Client: The target is a putative iron utilization protein from Pseudomonadota: MNSPQSIHRVMHEIKRRKLKVVRVTDLTPLMRRITLQGPELAGFISLGTDDHVKLFFPQTPQEHAALEALTATSDKDAPRPPMRDYTPRRYDENSGELDIDFVLHGEGPAATWAAQAKPGQFLHIAGPRGSMVVPDMFDSYLLIGDETAIPSIARRLESLPANRAALVVVEVANQQEQQTFASAAQVDVIWIVRSEQNLVDVVRRLEMPEGKLYAWVATESGLSRKVRRVLLDEFGLEDDFVKAAGYWKLSDTEE

The starting nanobody, numbered sequentially along its chain, is: QVQLQESGGGLVQPGGSLRLSCAASGSISRISLQGWYRQAPGKQREQVATIMSGDRTDYADSVKGRFTISRDNAKNTVYLQMNSLKPEDTAVYYCNAERILNNGRIEESWGQGTQVTVSS

This is the structural model for those sequences.
Amino acid sequence: MNSPQSIHRVMHEIKRRKLKVVRVTDLTPLMRRITLQGPELAGFISLGTDDHVKLFFPQTPQEHAALEALTATSDKDAPRPPMRDYTPRRYDENSGELDIDFVLHGEGPAATWAAQAKPGQFLHIAGPRGSMVVPDMFDSYLLIGDETAIPSIARRLESLPANRAALVVVEVANQQEQQTFASAAQVDVIWIVRSEQNLVDVVRRLEMPEGKLYAWVATESGLSRKVRRVLLDEFGLEDDFVKAAGYWKLSDTEE
Amino acid sequence: QVQLQESGGGLVQPGGSLRLSCAASGSISRISLQGWYRQAPGKQREQVATIMSGDRTDYADSVKGRFTISRDNAKNTVYLQMNSLKPEDTAVYYCNAERILNNGRIEESWGQGTQVTVSS
Repeated sequence: MNSPQSIHRVMHEIKRRKLKVVRVTDLTPLMRRITLQGPELAGFISLGTDDHVKLFFPQTPQEHAALEALTATSDKDAPRPPMRDYTPRRYDENSGELDIDFVLHGEGPAATWAAQAKPGQFLHIAGPRGSMVVPDMFDSYLLIGDETAIPSIARRLESLPANRAALVVVEVANQQEQQTFASAAQVDVIWIVRSEQNLVDVVRRLEMPEGKLYAWVATESGLSRKVRRVLLDEFGLEDDFVKAAGYWKLSDTEE
Repeated sequence: QVQLQESGGGLVQPGGSLRLSCAASGSISRISLQGWYRQAPGKQREQVATIMSGDRTDYADSVKGRFTISRDNAKNTVYLQMNSLKPEDTAVYYCNAERILNNGRIEESWGQGTQVTVSS
């Protein structure tokens, strides 16, 4: 009698860490890998490929001081810096290093910080708060996203054993943003350029991978909902095995 | 490239039936849509029927209820069953396949066409 496997959440002790930038590596013109190091990384755990850590981007001296004085949120009156969720792309326990990949597009606090980041600077992070664990219970994977999803997609592909299949659709700003994924599995990747192809139209035309399928979508919030509807309504995929998330949101204040 | 081979055309009386076949070979991975188009003399080519992943079909209004598209994935073959044929169905019928490239663009392939003539 085999025990069933299931998708489940594991909660972690939330730790805040002050880390030092030790390397800055441009993977593509718009994707920057920032390698962080520090003794506080000992025991860092991230069990889910789509886990997030919070990064803190103080904008004022008061926000800087609050981060240096407190580990987190215990003082309601302390100023709170902008926070952004990022994928812990790779943790190497032997070197004590954590990689985080940044999209260098836009004017938000994270992109602005990443654009000027240099070795010797510090970054405060917290988490991950928990992991959504997807056990090795699927034959195939459908992974759909934009640049912000690439780190999570890459982690998933790296985790797959050889006898699995993945169909990947990535929307990017231009052809120079394409990357090579490492995987033991059979991986088929469609890279679309945002100005040339519509993501929803491409998804509608896919032939789904065979076998028990897990589908994962991470894009702008509105777009992720549209893709999810196509997967559920037009392809009839199992709702419990479709995860769609908005990783960012278009502004609704344009005038 | 996808190579397409049509068969099953011919001469038939009004009210009759024909079954067209289209066998696909070559680079058949990533075929996203297959279908049948037709072109009568002096007219533009028009869609007759298409089939996509999940057996999602679409038909021209002029053939709904009379024509049925189907496929056999084991044989890489698409069929068009044409019933209750009318003289206005007379045309060259072309098999079509669309393939999604690695950049999301569509590559079209066409058969050479098969003549269907409906005449008393």

Consultant: All structures and binding outcomes here are computed predictions, not measurements.

Client: What does S32N+I100T+G104A do to the nanobody?

Consultant: It ranks far worse than the start, which remains the reference. Originally, binder S32 in CDR1 and I100 in CDR3 lie against the target's helical R205, while CDR3's G104 grazes I190, W191, Q197 and V202. The variant cannot be placed reliably. Lost nonpolar surface or crowding could be responsible, but no mutation is isolated.

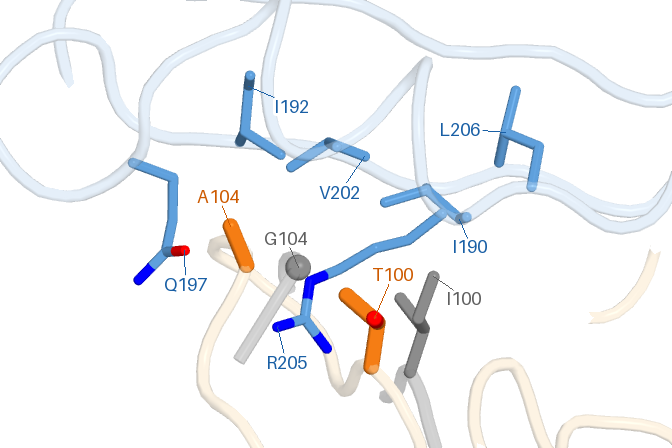
G104A and I100T overlaid on the earlier pose near target I190, V202 and R205, with old side chains gray, new ones orange and target residues blue. The close-ups each come from a single predicted structure, whose polar contacts are dashed; the discussion ignores those that don't recur across predictions.

Client: And N103Y+I106D, both in CDR3?

Consultant: This pair scores far below the reference. Binder N103 skims the target strand at I190 to I192, and I106 rests on target R205; the variant's position is uncertain. Aspartate might seem a natural partner for arginine, but it cannot replace a hydrocarbon contact. The bulky tyrosine could equally be the problem.

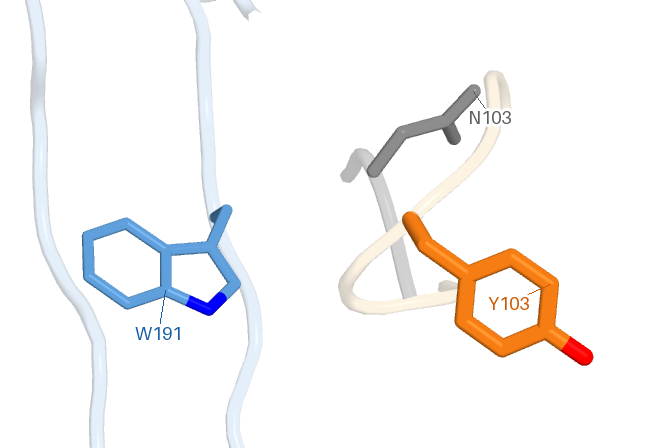
N103Y overlaid on the earlier pose beside target W191.

Client: What about I100L alone?

Consultant: Predicted affinity increases, and this becomes the reference. The binder's isoleucine lies against target R205, whereas leucine also reaches I190 and V202. Branching farther from the backbone probably lets it fill the nonpolar space between the target's strand and helix.

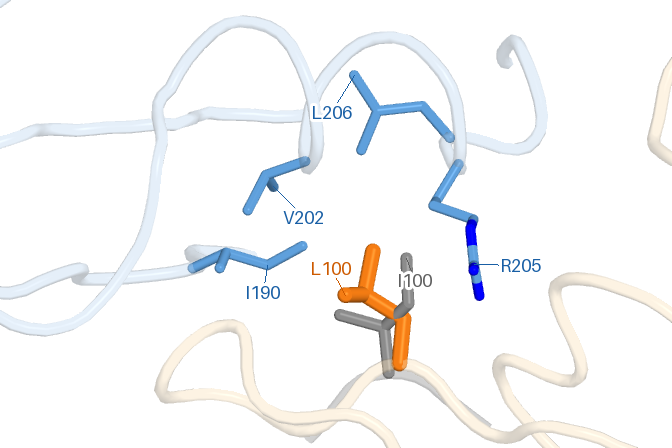
I100L with target I190, V202, R205 and L206.

Client: How does L101F+R105F fare in CDR3?

Consultant: It ranks lower, so neither mutation is kept. The phenylalanines remain peripheral, with 101 brushing target I190 and 105 brushing Q197 but no longer E196. Binder S53 and G104 gain hydrogen bonds to target L206 and Q197. However, binder R30 loses its D188 salt bridge and I190 contact, and M52 loses its packing against R205. Those losses may outweigh the gains.

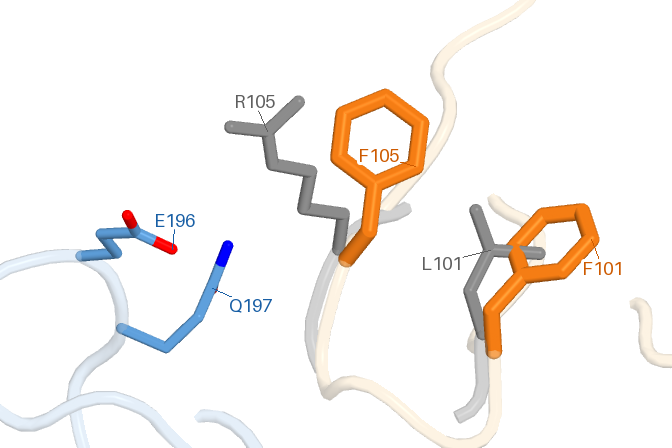
L101F and R105F with target E196 and Q197.

Client: What happens with L100K+R105G?

Consultant: Predicted affinity decreases sharply, and no dependable binding position emerges. Lysine would bring a positive charge to leucine's nonpolar site, right beside target R205. Binder R105 has only faint contact with target E196 and Q197, though glycine could loosen the loop.

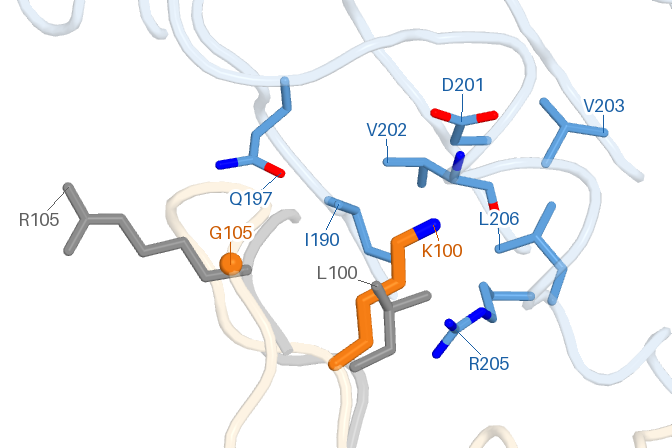
L100K and R105G overlaid on the earlier pose near target I190, Q197, V202 and R205.

Client: And R56D, in CDR2?

Consultant: The design ranks far lower. Binder R56 forms a salt bridge with target E234, lies against E234 and F235, and hydrogen-bonds to the backbone of R204. The variant has no trustworthy pose. Aspartate is short, cannot donate that hydrogen bond and would repel E234, so this site appears to need arginine's reach and charge.

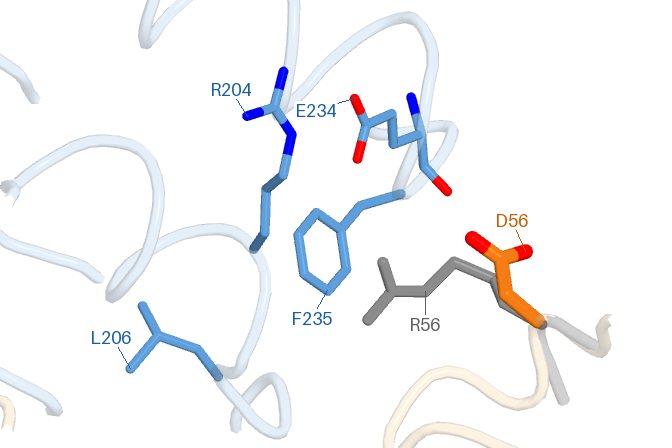
R56D overlaid on the earlier pose among target R204, E234 and F235.

Client: What does R30T+R105G give?

Consultant: A score far below the reference. In CDR1, binder R30 pairs with target D188 and leans on I190, and a short, neutral threonine cannot make that salt bridge. The model finds no convincing placement. R105G also appears in the other poorly ranked pair with L100K, so it could contribute to both results.

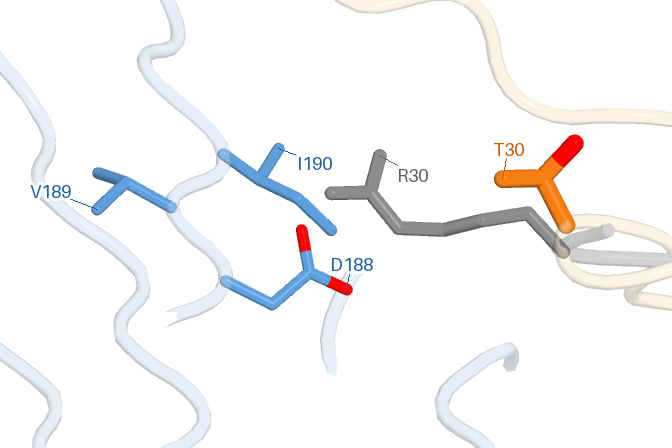
R30T overlaid on the earlier pose by target D188, V189 and I190.

Client: How about M52L+L100H+G104N?

Consultant: This ranks much worse, and the I100L design stays the reference. With the pose unresolved, only the old contacts offer clues. Binder M52 in CDR2 rests on target R205, and leucine would change that fit. Histidine makes position 100 more polar, while asparagine adds bulk where G104 passes close to the target strand. Any of these could matter.

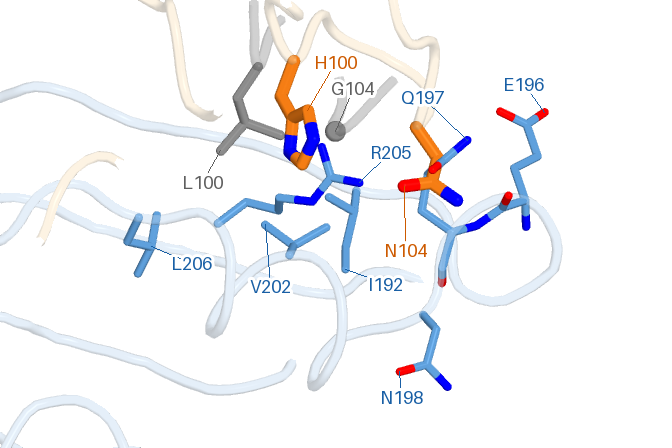
G104N and L100H overlaid on the earlier pose near target I192, Q197, V202 and R205.

Client: What comes of S29F+I106L?

Consultant: It scores above the reference and replaces it. In CDR1, binder S29 has no consistent contact, but phenylalanine settles against target D188. Leucine at 106 preserves the contact with target R205, and binder S32 gains a hydrogen bond to that arginine. The ring's added surface may help, though the mutations are not separated.

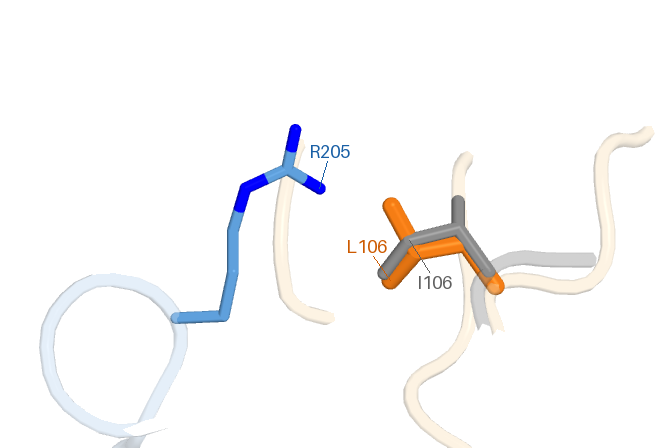
I106L beside target R205.

Client: And M52R alone?

Consultant: Predicted affinity decreases. Binder M52 now only grazes target R204 and R205, and arginine puts a like charge near R205. Hydrogen bonds from binder S32 to R205 and from R56 to the R204 backbone disappear. In this setting, repulsion plausibly unsettles the neighbors.

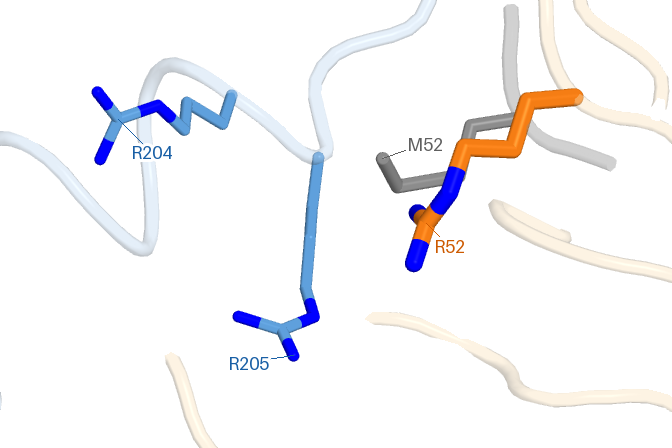
M52R with target R204 and R205.

Client: What if we go back with L100I?

Consultant: It ranks worse, so leucine stays. Isoleucine contacts target R205 and L206 but gives up I190 and V202. Binder S32 loses its hydrogen bond to R205, although framework R71 gains a salt bridge with target E207. Leucine is now favored in two backgrounds, which suggests that shape matters even between equally sized nonpolar side chains.

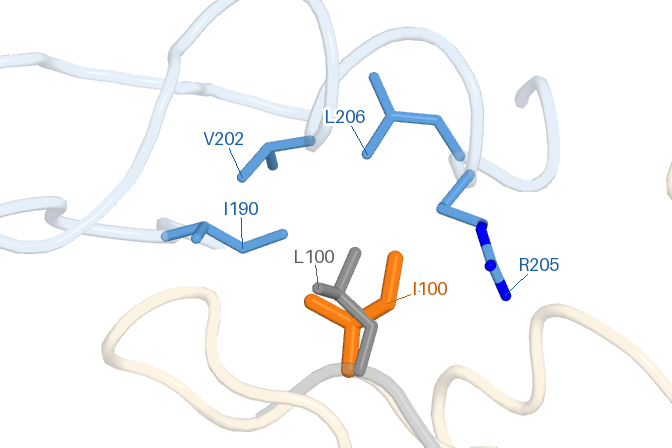
L100I with target I190, V202, R205 and L206.

Client: What about Q34T+M52R+L106I?

Consultant: The combination ranks higher and becomes the reference. Position 34, in CDR1, has no steady target contact before or after. Binder R52 still sits near the like charge of target R205, and I106 rests on R205 as leucine did. Binder S32 switches from R205 to E207, with both packing and a hydrogen bond, and R30 gains a hydrogen bond to the target's V189 backbone, while L100 leaves R205. This rearrangement may make R52 tolerable, but no single mutation can take the credit.

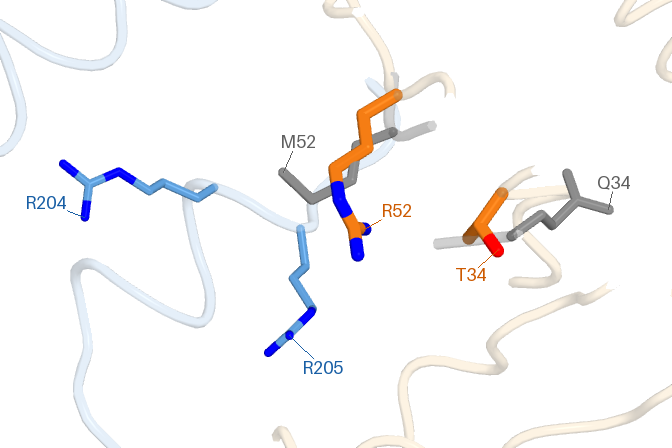
M52R and Q34T with target R204 and R205.

Client: How does N102L do, in CDR3?

Consultant: Predicted affinity decreases steeply. Both asparagine and leucine make the same backbone-to-backbone hydrogen bond with target W191, so the contacts do not explain the drop. Asparagine may support the loop's shape, but that is conjecture.

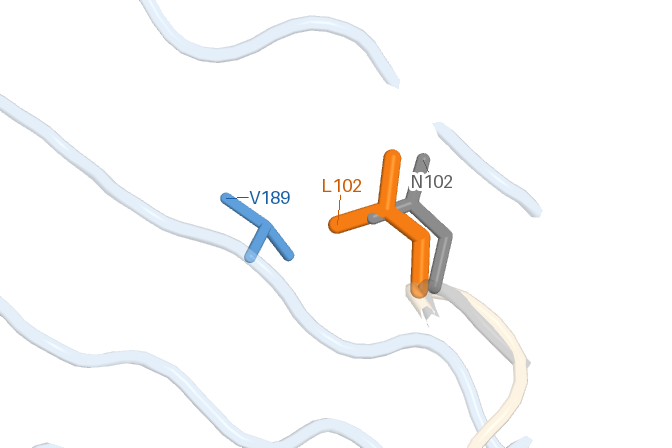
N102L near target V189.

Client: And I28T+T34Q, in CDR1?

Consultant: That scores far below the reference. Neither position steadily touches the target, before or after. Yet binder S32 and L100 return to target R205, S32 loses E207, and R30 loses its bond to the V189 backbone. This largely reverses the shift seen with Q34T+M52R+L106I, hinting that position 34 acts indirectly. I28T could also disturb the loop's internal packing.

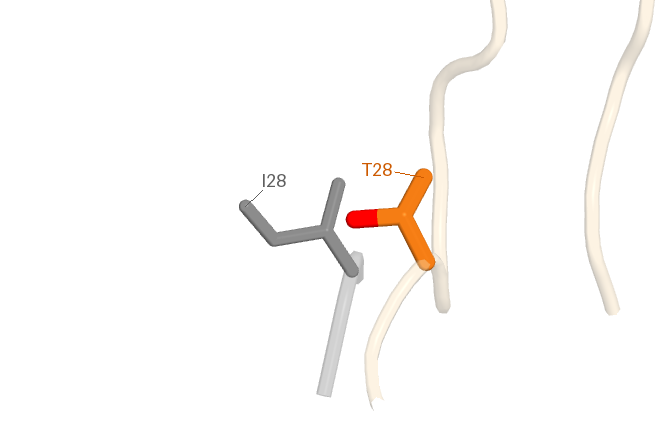
I28T, with no target residue close enough to be drawn.

Client: Which design ranks best overall?

Consultant: The reference from the Q34T+M52R+L106I round, which carries S29F+Q34T+M52R+I100L relative to the start. It ranks far above the starting nanobody, and its interface is predicted with confidence: QVQLQESGGGLVQPGGSLRLSCAASGSIFRISLTGWYRQAPGKQREQVATIRSGDRTDYADSVKGRFTISRDNAKNTVYLQMNSLKPEDTAVYYCNAERLLNNGRIEESWGQGTQVTVSS

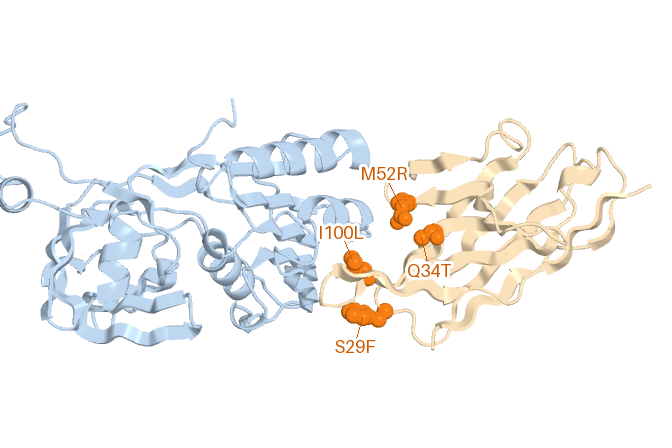
The whole final complex, with the target pale blue, the binder pale orange and side chains that differ from the start as orange spheres.

Client: What does this target want from a binder?

Consultant: Along the target strand, the predictions favor binder R30 pairing with D188, leucine at 100 against I190, and asparagine at 102, whose backbone bonds to W191. Around the helices, they favor the long, positive R56 against E234 and F235, with acidic E98 and nonpolar I106 meeting target R205. Target E207 takes a hydrogen bond from binder S32 and a salt bridge from framework R71, while the small S53 lies against it and bonds to the M208 backbone. Binder F29 and T34 belong to favored combinations, but neither is tested alone.

The clearest mutations to avoid are R56D, N102L and L100I. Polar or charged residues at 100, and glycine at 105, also accompany large predicted losses, though only in combinations. Arginine at 52 is disfavored alone and appears in an improved design only alongside Q34T+L106I, so its value seems to depend on its surroundings.